# Mutating a minibinder against a cyclic diguanosine monophosphate-binding protein

The target was the cyclic diguanosine monophosphate-binding protein from Neptunomonas.

Target sequence: MDNPTLAQQNRRRFTRINFDAQCTLSSAENEWKVTLIDICLKGALIESHHDIVLSVSDQVALKIMLEGSDIVITMPARINHQLKHRFGFQAMSMELDDISHLRRLVELNLGDSVLLERELVQLYNT

Starting binder: SEVEEAKELLKFMKKKMGGDPFARKQIKKFEKKLKELEDEGNDKAIRELILDMLIHLYYWENNQ

This is the structural model for those sequences.
Amino acid sequence: MDNPTLAQQNRRRFTRINFDAQCTLSSAENEWKVTLIDICLKGALIESHHDIVLSVSDQVALKIMLEGSDIVITMPARINHQLKHRFGFQAMSMELDDISHLRRLVELNLGDSVLLERELVQLYNT
Amino acid sequence: SEVEEAKELLKFMKKKMGGDPFARKQIKKFEKKLKELEDEGNDKAIRELILDMLIHLYYWENNQ
């Protein structure tokens, strides 16, 4: 019978498949299909082999569409760094439904909702 | 209780960011959802709502 540890690792890899969703980056003038590399509560990292022209701190929106699902996450964002074909974005204020979907996606990526709660409490703890 | 924690967080958010139209709209959505979950007695879902409120607060503070 299958090794339980191996099965748990395989379940984790299936969870990470959710980050291969289709992603669209839009600015005031342009829209591009891009590859989502990484995502967290603070923002996202994308890659595009198109010649994307953005100024640092330009305000944009990332639309993240999960394959096999009707869920679309809209992340208003500002570019905070660029290196060649990779672009790092800081998440701006999001709608409640987008926040809820993003939290669930990040929880699946972390594999432990208790760890996520600790990070959030530290953000609030003043 | 989870309900009491959520209500206290809502009071804090209203005082801190209630002057911002976007934040005020989101706070009303949180209030509506909390009422629905309270009526259902779903403490697990209320904990999740608290997390979503903390995420909203994080974004608001970082967008100042």

Every structure and binding outcome here was predicted by computer rather than measured.

## D52→Y/I55→G

In the binder's third helix, D52 formed a salt bridge with target R103 and touched I99 and S100. Binder I55 nestled against target L41, I99, R103 and L120. When both mutations were modeled, the complex was greatly destabilized. No reliable pose emerged, perhaps because a charge pair and a hydrophobic anchor vanished together. The starting design stayed.

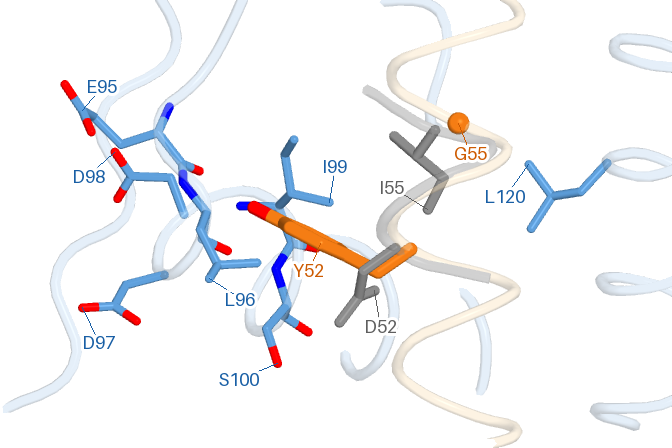
D52→Y/I55→G overlaid on the earlier pose near target I99, S100 and L120, with old side chains gray, new ones orange and target residues blue. Only one of the repeated predictions is pictured each time, with dashes for its possible hydrogen bonds; the text follows the consensus of the predictions, so the two can differ.

## Q26→Y

Binder Q26, in the second helix, hydrogen-bonded to target E95 and the L96 backbone. The variant was predicted to bind less strongly than the starting design. Tyrosine kept the E95 bond but lost the backbone one, which may need glutamine's slim amide. Binder Y59 also stopped packing against target L41.

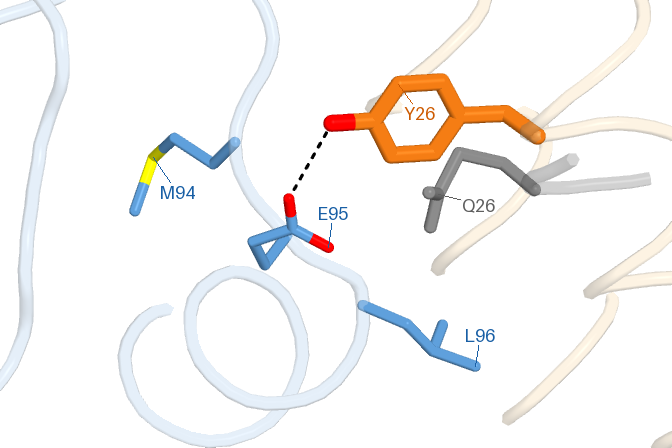
Q26→Y beside target M94, E95 and L96.

## R47→F/N63→M

On the binder's third helix, R47 grazed target E117 and N63 rested against target M92. The predicted result was a loss. F47 still only brushed E117, while M63 added target S93. These contacts did not explain the decline.

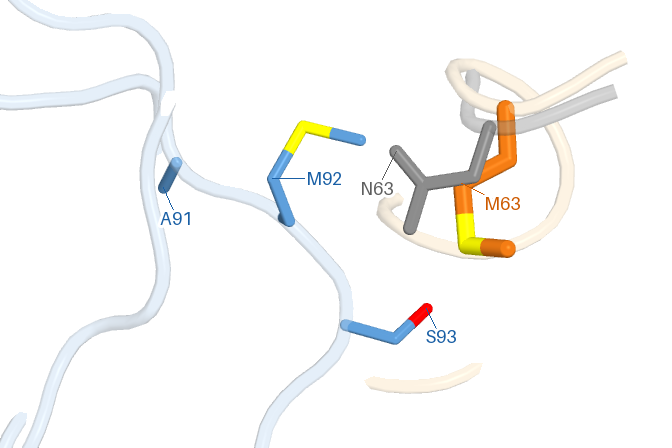
N63→M beside target A91, M92 and S93.

## D52→R/I55→M

Binder D52 paired with target R103, and binder I55 sat among target L41, I99 and L120. The modeled interface was far worse than the starting one. The variant found no dependable pose. Arginine plausibly repelled R103, though methionine's effect could not be separated out.

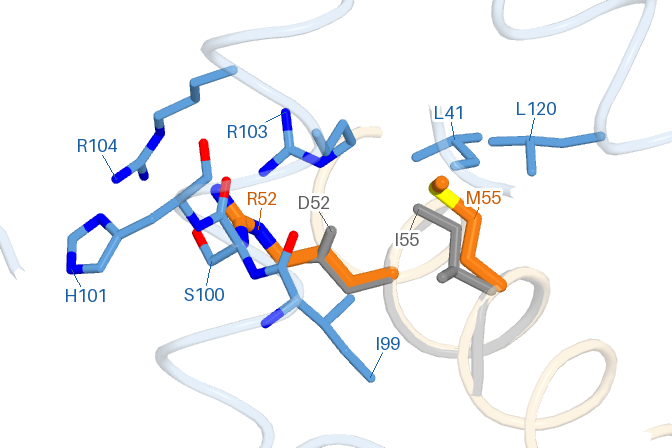
D52→R/I55→M overlaid on the earlier pose near target L41, I99, R103 and L120.

## F22→M

Binder F22, in the second helix, lay against target S93 and E95. In the prediction, the variant performed worse than the starting design. Methionine held no consistent contact, and binder Q26 lost its bond to the target L96 backbone. A rigid ring may have steadied this region better than a flexible chain.

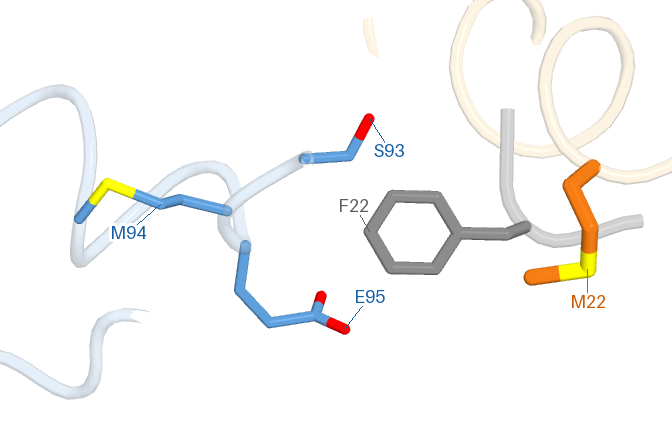
F22→M beside target S93, M94 and E95.

## I55→Y

Binder I55 occupied the space between target L41, I99, R103 and L120. Introducing tyrosine gave much looser predicted binding. No convincing pose remained, suggesting that this mostly hydrophobic spot could not accommodate a large ring with a polar tip.

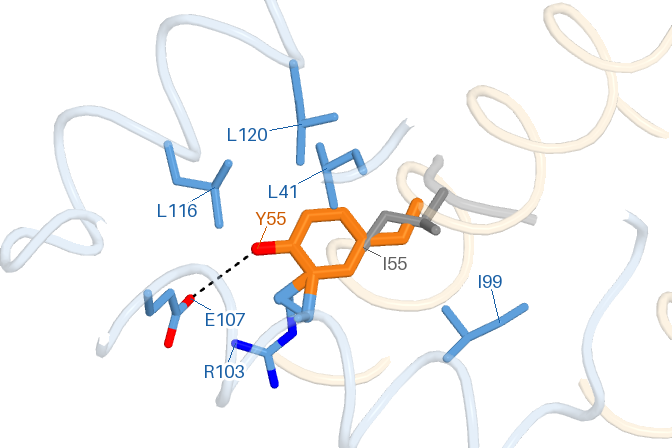
I55→Y among target L41, I99, R103 and L120.

## D52→Q/N63→F

Binder D52 made the salt bridge to target R103, while binder N63 touched target M92. With these mutations, the modeled complex was much less stable. Its pose was uncertain. Losing the negative charge was a plausible cause, but phenylalanine could have contributed.

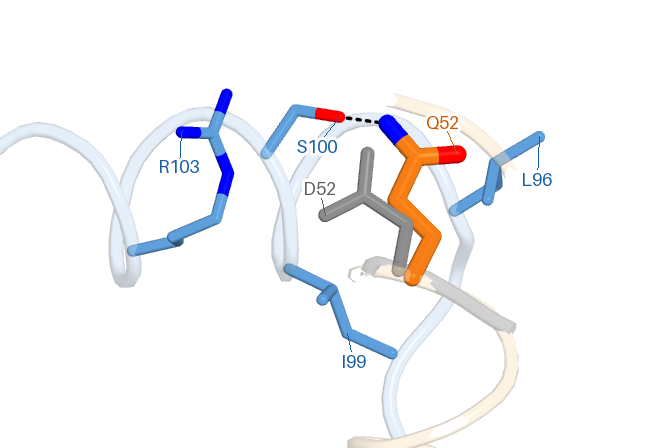
D52→Q near target I99, S100 and R103.

## L54→Q

Binder L54, in the third helix, leaned on target L120 and Y124. The variant was predicted to bind more strongly, and it became the best design so far. Glutamine only skimmed those residues, while binder F12 lost contact with target Y124 and binder L51 with target E117. The contacts did not explain the gain, though a polar residue may have suited the interface's edge.

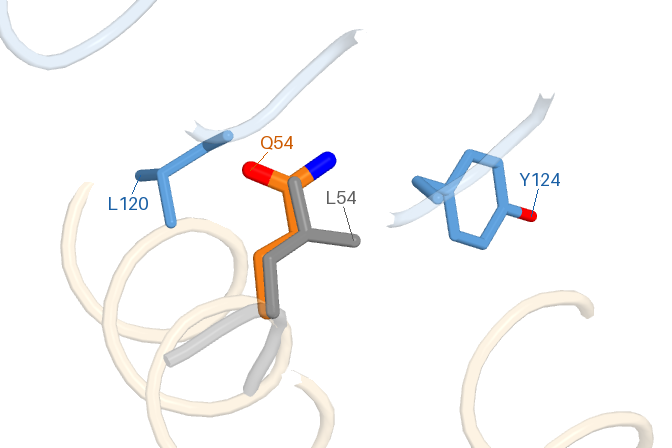
L54→Q beside target L120 and Y124.

## D52→Q

With Q54 in place, this mutation changed only binder D52, the partner of target R103. The predicted result was a large loss. The binder could not be placed reliably. Glutamine is neutral and longer than aspartate, so the site probably depended on charge, short reach or both.

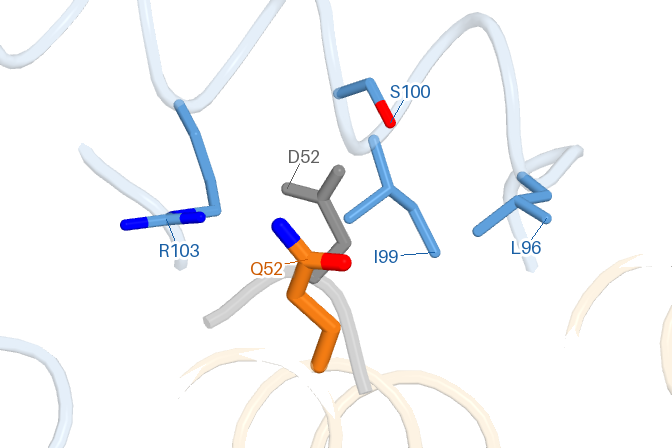
D52→Q beside target L96, I99, S100 and R103.

## D52→N/L57→M

Binder D52 met target I99, S100 and R103, while binder L57 by now only brushed target Y124. The computed interface was far worse than that of the best design so far.

N52 hydrogen-bonded to target S100 and R103, and M57 made no lasting contact. Binder E48 picked up a salt bridge to R103, while binder Q26 lost its bond to target E95. Since asparagine nearly matches aspartate's shape, charge at position 52 seemed important, although M57 may have shared the blame.

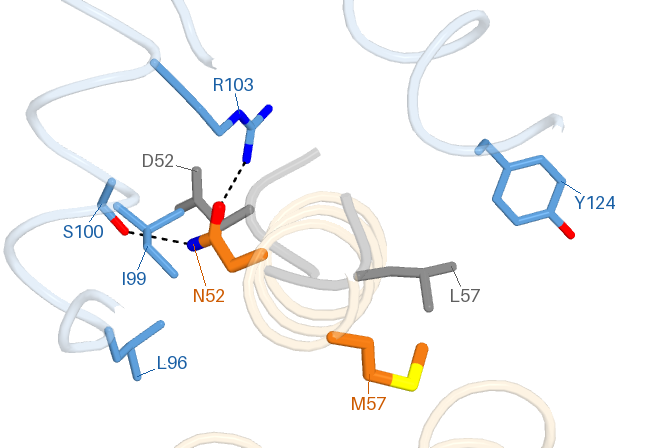
D52→N/L57→M near target S100, R103 and Y124.

## Y59→L

Binder Y59, late in the third helix, hydrogen-bonded to the target's L41 backbone and contacted A91 through M94 and I99. In the prediction, the variant performed better, and L59 was carried forward.

Leucine touched just target A91 and M94. Binder N63 traded a hydrogen bond with target S93 for bonds to Q90 and the A91 backbone. The smaller hydrophobic residue may have let the helix end settle more comfortably.

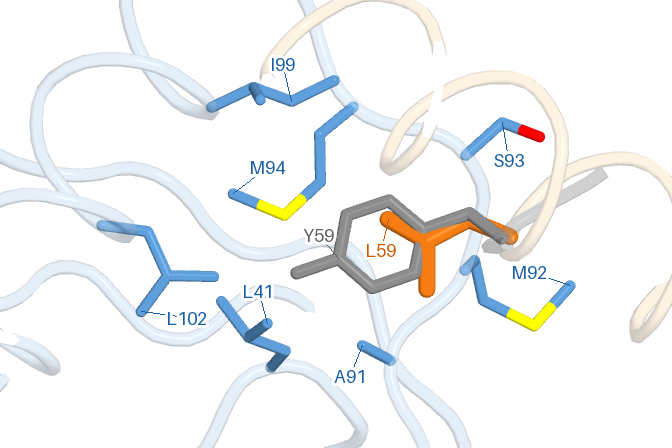
Y59→L among target L41, A91, M94 and I99.

## L9→I/D52→H

Binder L9, in the first helix, touched target Y124, and binder D52 paired with target R103. Introducing both mutations loosened predicted binding drastically. No trustworthy pose appeared. Histidine, bulky and lacking a negative charge, was the likelier culprit given the earlier D52 variants, though neither mutation was isolated.

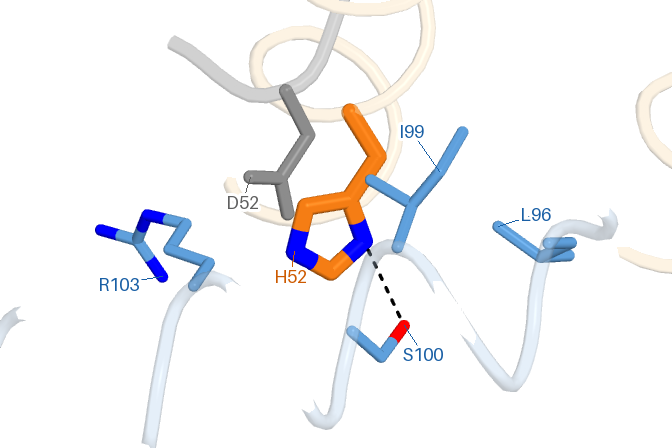
D52→H near target I99, S100 and R103.

## K29→E

Binder K29, in the second helix, formed a salt bridge with target E95. Reversing its charge greatly destabilized the modeled complex. Glutamate merely grazed target L96, and binder Q26 lost its hydrogen bond to E95. Repulsion between the two acids was the likely reason.

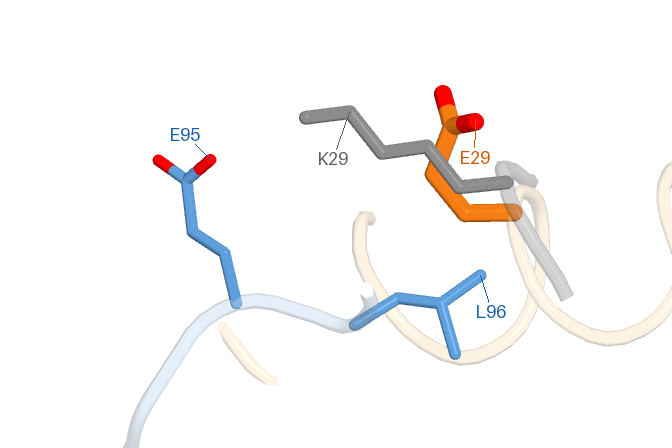
K29→E beside target E95 and L96.

## D52→M/L59→V

Binder D52 engaged target I99, S100 and R103, and binder L59 sat against target A91 and M94. The variant was predicted to bind far less strongly than the best design so far. It had no well-defined pose. Methionine could not supply the salt bridge, which may have been enough, leaving valine's effect unknown.

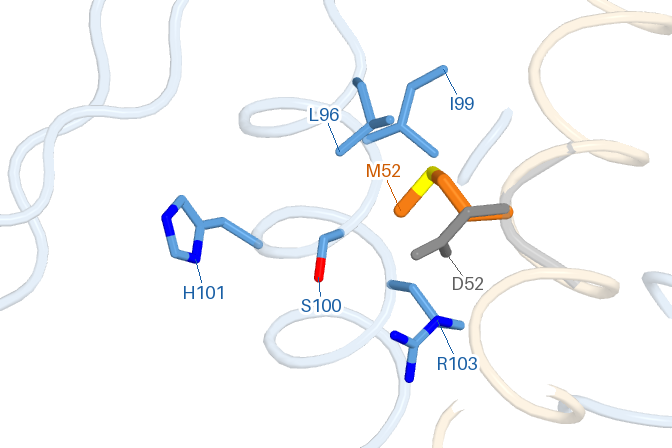
D52→M overlaid on the earlier pose near target I99, S100 and R103.

## L59→F

Binder L59 contacted target A91 and M94. The prediction for phenylalanine was a large loss. No reliable pose was found. Size alone was a poor explanation, since tyrosine had been tolerated here. Perhaps a ring was acceptable only when a hydroxyl could bond to the target's L41 backbone.

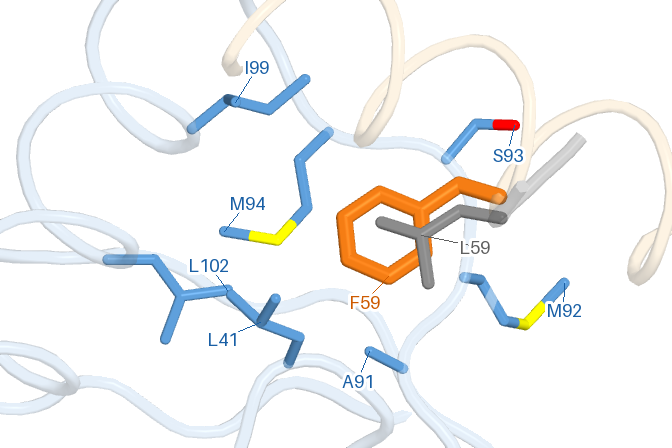
L59→F among target L41, A91, M94 and I99.

## H56→F/L57→K

In the binder's third helix, H56 touched target I99 and L57 touched target Y124. The modeled interface was better than that of the best design so far, and both mutations were kept.

F56 reached target M94 as well as I99, while K57 only skimmed Y124. Binder Q26 and K29 lost their hydrogen bond and salt bridge to target E95. Broader hydrophobic packing may have outweighed those losses, but neither mutation could be credited alone.

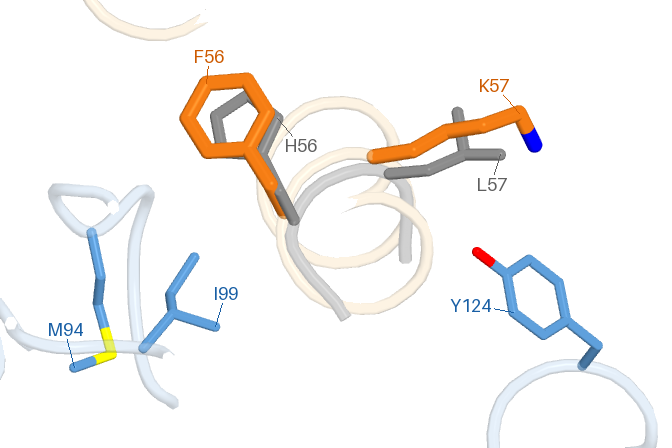
H56→F/L57→K near target M94, I99 and Y124.

## L59→Y

Binder L59, still against target A91 and M94, was returned to tyrosine. In the prediction, this variant performed worse than the best design so far. Tyrosine regained its bond to the target L41 backbone, but binder F22 and F56 both lost target M94. The ring may have disturbed its neighbors' packing.

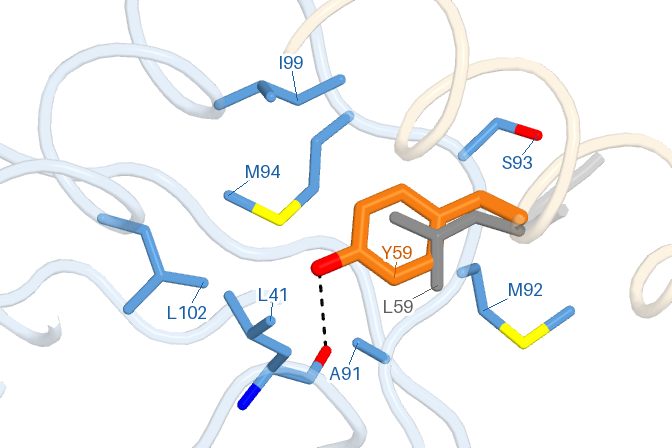
L59→Y among target L41, A91, M94 and I99.

## E8→A

Binder E8, in the first helix, had no regular contact with the target. Introducing alanine left predicted binding about the same, and the mutation was not kept. Alanine made no lasting contact either, which probably explained the indifference. Binder K29 regained its salt bridge to target E95 without evident benefit.

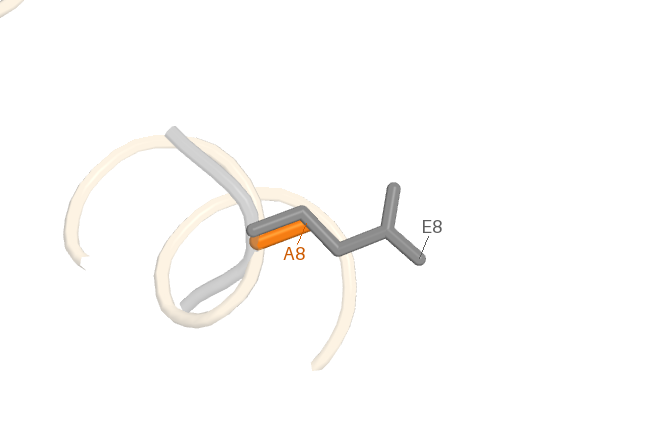
E8→A, with no target residue close enough to draw.

## F22→Q

Binder F22 lay across target S93, M94 and E95. With glutamine there, the modeled complex was strongly destabilized. Q22 found no stable contact, and binder F56 lost target M94, although binder K29 again paired with target E95. As with methionine, the flat aromatic surface seemed hard to replace.

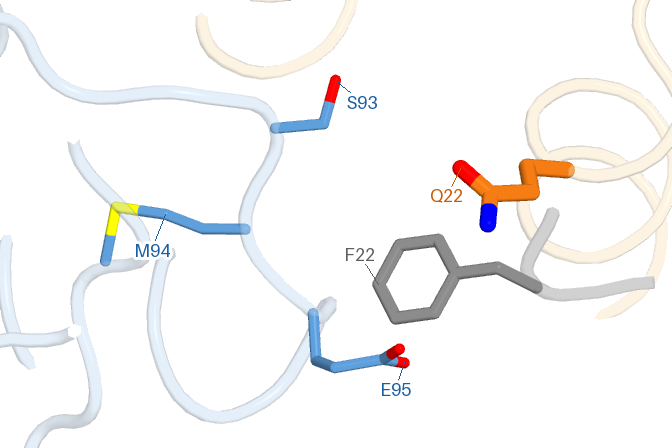
F22→Q beside target S93, M94 and E95.

## L54→Q/H56→F/L57→K/Y59→L

The best design overall carried these four mutations. It was predicted to bind far better than the starting design, with a confidently modeled interface.

Final binder: SEVEEAKELLKFMKKKMGGDPFARKQIKKFEKKLKELEDEGNDKAIRELILDMQIFKYLWENNQ

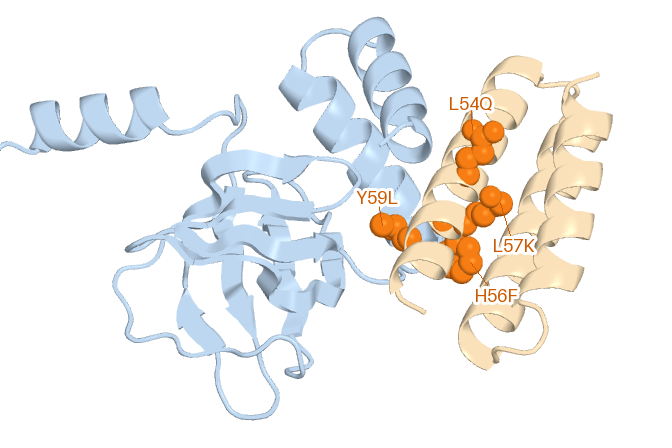
The final complex, with the target pale blue, the binder pale orange and side chains that differ from the start as orange spheres.

## What this target wants from a binder

The predictions favored a third helix built around aspartate at 52, paired with target R103, and isoleucine at 55, among target L41, I99 and L120. Every variant that altered either fared far worse. Leucine was preferred at binder position 59, against target A91 and M94. Glutamine at 54 helped, as did phenylalanine at 56 combined with lysine at 57, suggesting hydrophobic residues toward target M94 and I99 and tolerance for polar ones near Y124.

On the binder's second helix, the models favored phenylalanine at 22 over the target's S93 to E95 loop, and glutamine at 26 to bond with the target L96 backbone. They argued against an acid at binder position 29, a bulky ring at 55, phenylalanine at 59 and any loss of the aspartate at 52.